# Side-chain changes in a minibinder against the exodeoxyribonuclease 7 small subunit

The surface this binder covers is a largely hydrophobic stretch of two helices and the loop between them, rich in leucine and bordered by glutamates. It belongs to the exodeoxyribonuclease 7 small subunit from Chloroflexota. The binder, 74 residues long, meets it mainly with its second and third helices.

Target sequence: MEQKNVETLTFEEALAELENIVAQLEAGELTLENSLSLFERGQQLAQRCNTQLETASLRIEQLTADGEMIELPSP

Starting binder sequence: SAEELRRAFEEAQRVYRDLDERLRTGVGITDEEVKRLMTMVARLLYEAARTGSPLAPDIAEALNNVADEVKRAR

Predicted structure:
Amino acid sequence: MEQKNVETLTFEEALAELENIVAQLEAGELTLENSLSLFERGQQLAQRCNTQLETASLRIEQLTADGEMIELPSP
Amino acid sequence: SAEELRRAFEEAQRVYRDLDERLRTGVGITDEEVKRLMTMVARLLYEAARTGSPLAPDIAEALNNVADEVKRAR
Repeated sequence: MEQKNVETLTFEEALAELENIVAQLEAGELTLENSLSLFERGQQLAQRCNTQLETASLRIEQLTADGEMIELPSP
Repeated sequence: SAEELRRAFEEAQRVYRDLDERLRTGVGITDEEVKRLMTMVARLLYEAARTGSPLAPDIAEALNNVADEVKRAR
């Protein structure tokens, strides 16, 4: 049960896996090639977290705007 | 905290620039040095993601540059 696409992970799942990856890298027992593989997955997980966090931030701001009847800044 | 994250990112950038210079001049780098930098950047990515920092995209880009440089050197 470990074939998870990063795109399917929740924020909490992605963050937990990223933390685990960091712990493995910090342990320092991996080969360079295995470390690079984990590093690349860690990047994908972090990007997933950032994307979801940015989406959630925008969603919260939009909900606040709807309740307050605010407008988008005009150029 | 955001100050701690920024300082850690600046340290990782210094390490990256040193390794990049050594690769460009042929001095060479060790597997241990590469793993150390990758670990530093991975920790930064985790902290940025956990705190929702606006630095996360810049850190991710730096990580890509490190990975690309390492692959070229090998």

All structures and outcomes here are computed predictions, and none has been checked by experiment. Each round alters the parent sequence, meaning the best design so far, and is compared with it.

## 1. Lys35 to Ile and Arg74 to Met

In the binder's second helix, Lys35 lies against the target's Leu32 and Ser35 and hydrogen-bonds to the backbone of Leu30. Arg74, at the binder's tail, only grazes Leu32. The pair of changes is predicted to strengthen binding, and the variant becomes the parent sequence.

Ile35 keeps the packing but loses the hydrogen bond, while Met74 settles against target Glu33 and Leu36. The tail's added packing may outweigh the lost bond, though this round alone cannot separate the changes.

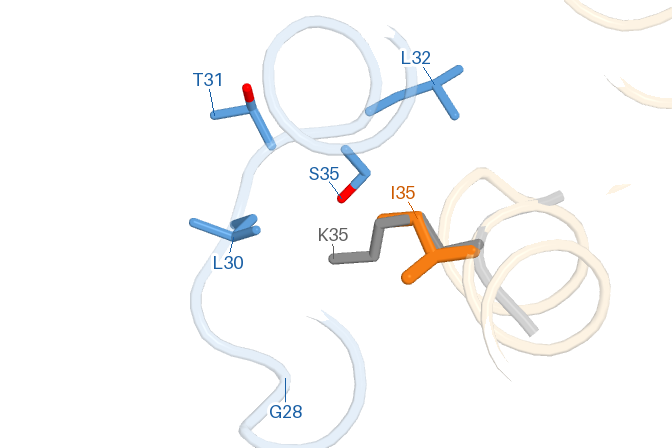
Lys35 to Ile near target Leu30, Leu32 and Ser35, with the old side chain gray, the new one orange and target residues blue. These views use one predicted model apiece and draw its polar contacts as dashes; the text goes by what most predictions agree on, which may be fewer bonds.

## 2. Ile35 to Glu and Met38 to Trp

Ile35 touches target Leu32 and Ser35, and Met38, a turn further along, rests on Ser35, Leu36 and Phe39. This variant scores far below the parent sequence.

It cannot be placed reliably on the target, so its contacts are unknown. A charge beside leucine or a bulky ring in a snug site could each be responsible.

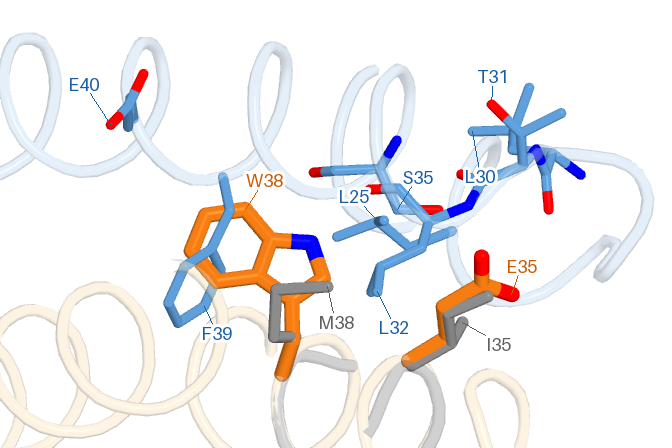
Ile35 to Glu and Met38 to Trp, overlaid on the parent's pose near target Leu32, Ser35 and Phe39.

## 3. Ile35 to Leu and Arg50 to Val

These positions lie toward opposite ends of the second helix, Ile35 against target Leu32 and Ser35, and Arg50 against Leu15. Together the changes are expected to hurt badly.

Val50 still reaches Leu15, but Leu35 holds only Leu32, and the binder's Asp31 loses its own contact with that residue. Looser packing here may contribute, although neither change is tested alone.

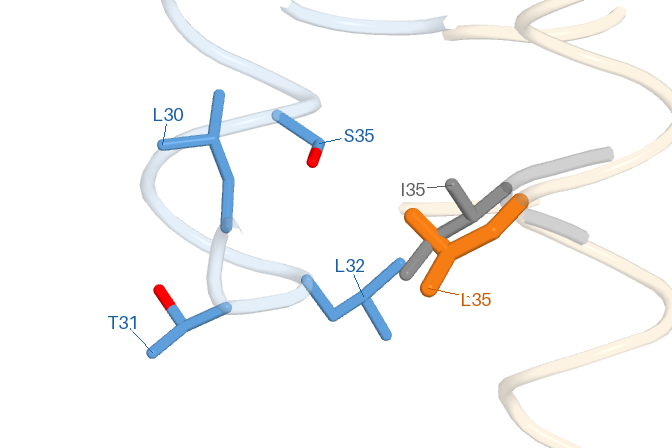
Ile35 to Leu beside target Leu32 and Ser35.

## 4. Tyr46 to Glu and Val70 to Ile

Tyr46, in the second helix, covers target Leu15, Leu18 and Glu19, while Val70, in the third, touches Leu36. The variant is predicted to bind worse.

Glu46 trades Leu15 for Val22 and brings a negative charge close to Glu19, and Ile70 only brushes Leu36. Repulsion and lost packing probably outweigh a new salt bridge from the binder's Arg50 to Glu19.

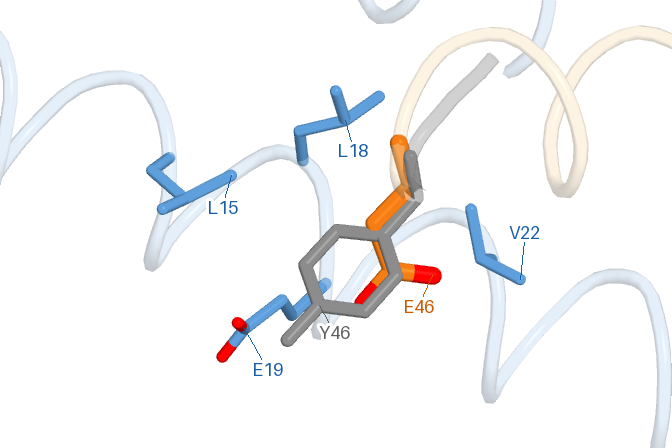
Tyr46 to Glu among target Leu15, Leu18, Glu19 and Val22.

## 5. Ile35 to Tyr and Val41 to Met

In the parent sequence, Ile35 meets target Leu32 and Ser35, and Val41, midway along the same helix, meets Phe39. These changes are predicted to weaken binding greatly.

The model finds no dependable arrangement for the complex. Both side chains grow, so crowding is plausible, but there are no contacts to confirm it.

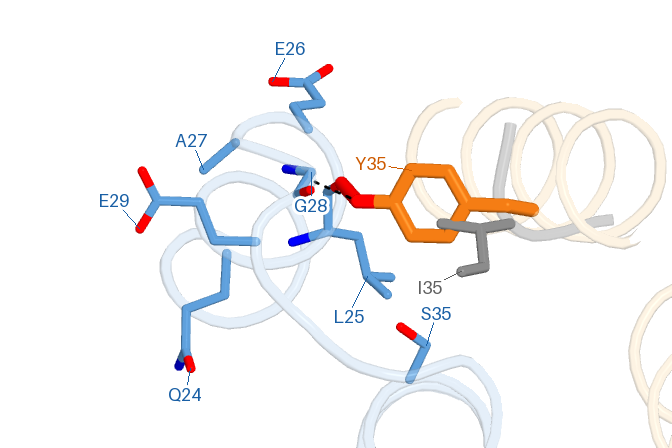
Ile35 to Tyr, drawn with target Leu25, Glu26, Gly28 and Ser35.

## 6. Tyr46 to Asn

Here the ring that spans target Leu15, Leu18 and Glu19 is the only thing replaced. The result scores below the parent sequence.

Asn46 retains Leu18 and Glu19 but not Leu15. Because asparagine is neutral, losing hydrophobic cover appears costly even without charge repulsion.

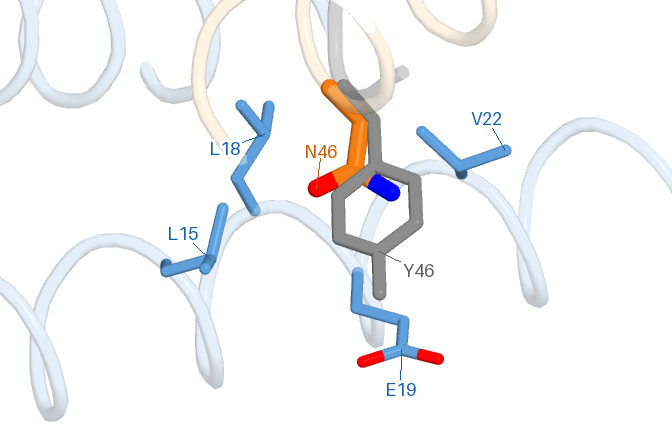
Tyr46 to Asn facing target Leu15, Leu18 and Glu19.

## 7. Tyr46 to Val and Ala56 to Leu

Tyr46 lies over target Leu15, Leu18 and Glu19, whereas Ala56, in the third helix, scarcely reaches Asn50. The combination is expected to hurt.

Leu56 packs against target Asn50 and Leu53, and the binder's Arg50 gains a salt bridge to Glu19, yet Val46 misses Leu15. Valine is hydrophobic but may be too short, though Leu56 could share the blame.

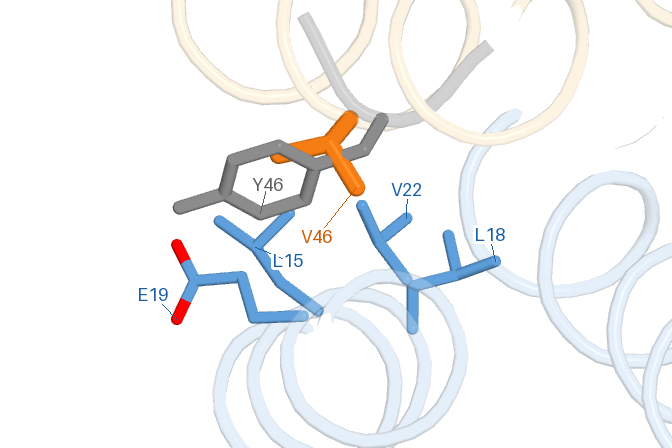
Tyr46 to Val with target Leu15, Leu18 and Glu19.

## 8. Ile35 to Lys

Ile35, resting on target Leu32 and Ser35, returns to the starting residue. The variant is predicted to bind better and becomes the parent sequence.

Lysine's hydrocarbon stem keeps that packing, and its amine restores the hydrogen bond to the Leu30 backbone, which likely explains the gain. Met74 is now the only difference from the start, so it can take credit for the improvement in round 1.

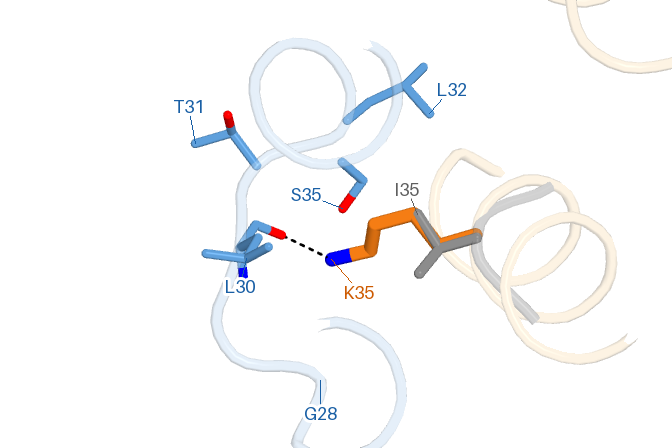
Ile35 to Lys beside target Leu30, Leu32 and Ser35.

## 9. Ala42 to Arg and Arg50 to Leu

Along the second helix, Ala42 sits against target Phe39 and Arg50 against Leu15. Predicted binding is much worse with both replaced.

The binder's placement is too uncertain to read contacts from. A long, charged arginine may not fit where alanine meets an aromatic ring, but removing Arg50, as in round 3, could also matter.

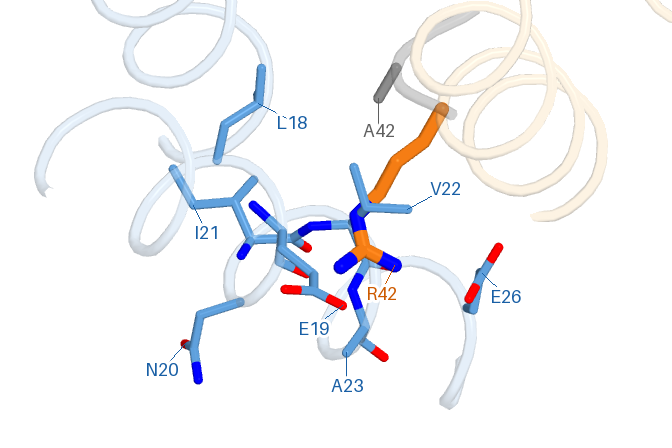
Ala42 to Arg, overlaid on the parent's pose near target Leu18, Val22 and Glu26.

## 10. Ala49 to Gly and Met74 to Ser

Ala49, in the second helix, contacts target Cys49, and Met74 now lies on Leu32 and Glu33. Shrinking both gives a variant that scores far below the parent sequence.

Gly49 only skims target Phe11, Leu15 and Leu53, and Ser74 makes no lasting contact. Elsewhere, binder Ala42 leaves Phe39 and binder Lys71 loses its salt bridge to Glu40. Reduced packing and glycine's tendency to loosen helices may both contribute.

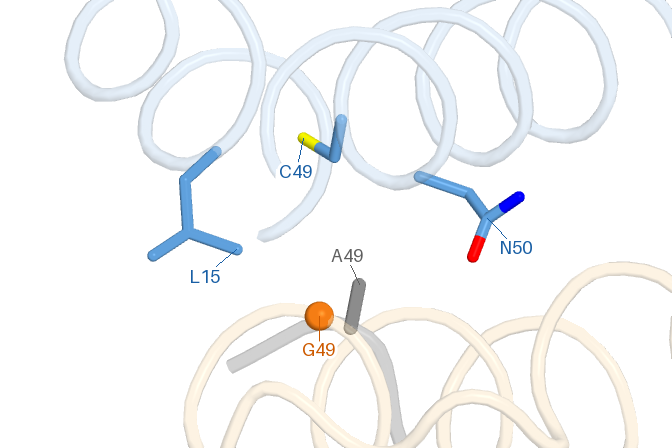
Ala49 to Gly near target Leu15, Cys49 and Asn50.

## 11. Leu63 to Ala

Leu63, in the third helix, presses against target Phe39 and Gln43. The change is predicted to strengthen binding greatly and is carried forward.

Ala63 still touches both, and its backbone now hydrogen-bonds to Gln43. The binder's Leu45 also reaches Gln43, and its Tyr46 gains a hydrogen bond to Glu19. Leucine probably acts as a wedge here, so removing its bulk lets the helices seat better.

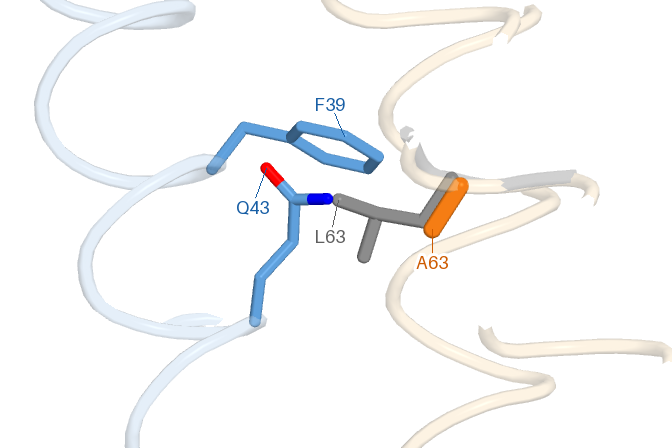
Leu63 to Ala against target Phe39 and Gln43.

## 12. Thr39 to Ala and Ala62 to Leu

Thr39, in the second helix, touches target Leu25 and Glu26 and hydrogen-bonds to the Leu25 backbone. Ala62, in the third, has no consistent target partner. The variant scores about level with the parent sequence and is not kept.

Ala39 preserves the packing without the bond, Leu62 remains unengaged, and binder Val70 picks up target Leu32. The bond may be worth little, or its loss may be offset.

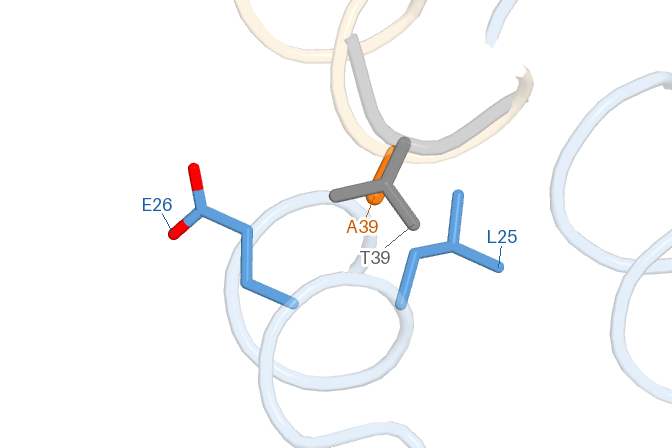
Thr39 to Ala beside target Leu25 and Glu26.

## 13. Tyr46 to Leu

Tyr46 covers target Leu15, Leu18 and Glu19, now with a hydrogen bond to that glutamate. Leucine is expected neither to help nor to hurt, so tyrosine stays.

Leu46 gives up the bond but keeps the packing and adds Val22. Unlike glutamate, asparagine and valine, it reaches Leu15, suggesting that hydrophobic reach matters more than an aromatic ring.

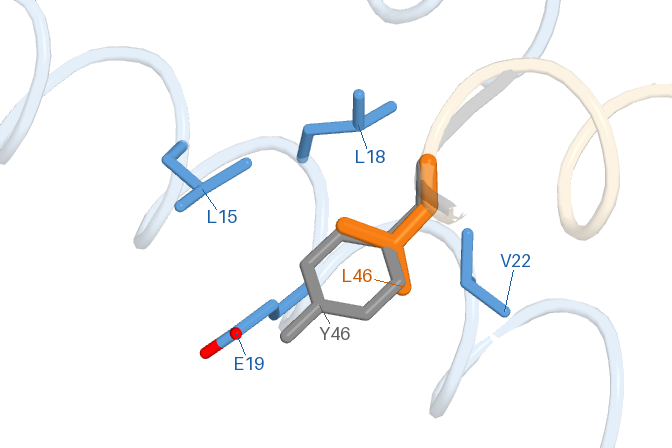
Tyr46 to Leu among target Leu15, Leu18, Glu19 and Val22.

## 14. Met38 to Trp and Ala56 to Leu

Met38 nestles against target Ser35, Leu36 and Phe39, while Ala56 lightly brushes Asn50. This pairing is predicted to bind far worse.

Trp38 adds Leu32 and Leu56 packs against Asn50, but the binder loses the hydrogen bonds from Thr39 and Ala63, along with Leu45's contact with target Gln43. Added bulk may pry the interface open. Each change also appears in an earlier lower-scoring pair, but neither is isolated.

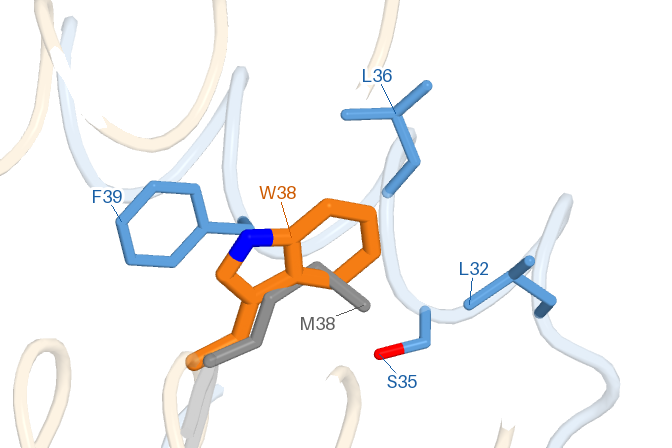
Met38 to Trp with target Leu32, Ser35, Leu36 and Phe39.

## 15. Thr39 to Ala

Thr39, which contacts target Leu25 and Glu26 and bonds to the Leu25 backbone, now changes alone. Predicted binding is essentially unchanged, and the parent sequence stands.

Ala39 again keeps the packing. With no second change to compensate, this hydrogen bond looks dispensable.

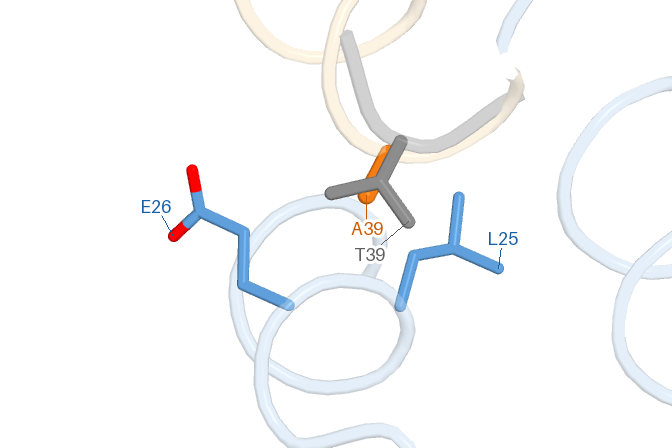
Thr39 to Ala next to target Leu25 and Glu26.

## 16. Ala67 to Val

Ala67, a turn beyond Ala63 in the third helix, touches target Phe39. The variant scores about the same as the parent sequence and is not adopted.

Val67 adds target Leu36 and Glu40, but Ala63 loses its backbone hydrogen bond to Gln43. The gain and loss plausibly cancel.

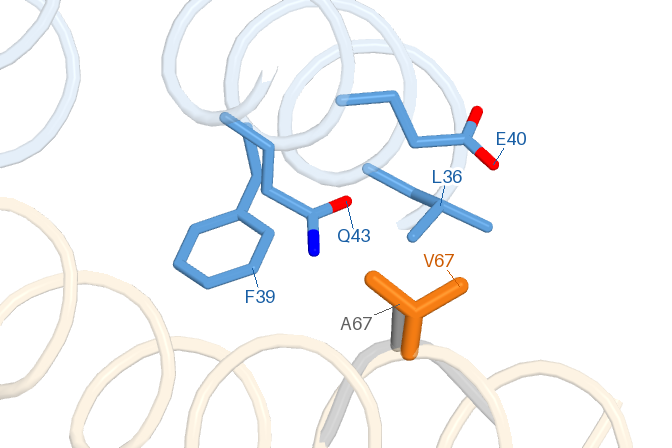
Ala67 to Val near target Leu36, Phe39, Glu40 and Gln43.

## What this target wants from a binder

The best design is the one from round 11. It carries Leu63 to Ala and Arg74 to Met, and is predicted to bind far better than the start.

Final binder sequence: SAEELRRAFEEAQRVYRDLDERLRTGVGITDEEVKRLMTMVARLLYEAARTGSPLAPDIAEAANNVADEVKRAM

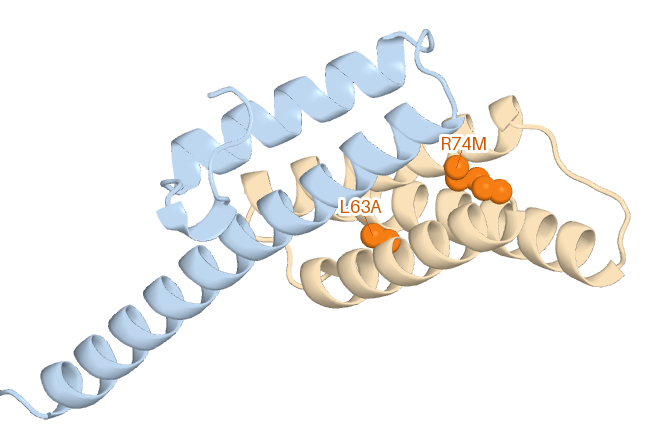
The final complex, with the target pale blue, the binder pale orange and the changed side chains, Ala63 and Met74, as orange spheres.

The predictions favor a close hydrophobic fit around target Phe39, supplied by binder Met38, Val41, Ala42, Ala63, Val66 and Ala67. A small side chain at position 63 brings the clearest gain, while position 67 tolerates valine.

Around that core, they favor lysine at binder position 35 to reach the target's Leu30 backbone, methionine at 74 to cover Leu32 and Glu33, and tyrosine or leucine at 46 to reach Leu15. Threonine and alanine serve about equally at 39. Binder Arg43 and Lys71 form modelled salt bridges with target Glu26 and Glu40, though no round changes them.

The predictions argue against short or acidic side chains at binder position 46. On evidence from paired changes only, they also suggest caution with extra bulk at 38, 41, 42 or 56, glycine at 49, and replacing Arg50. A larger side chain can add contacts of its own while disturbing others, so judge each change across the whole interface.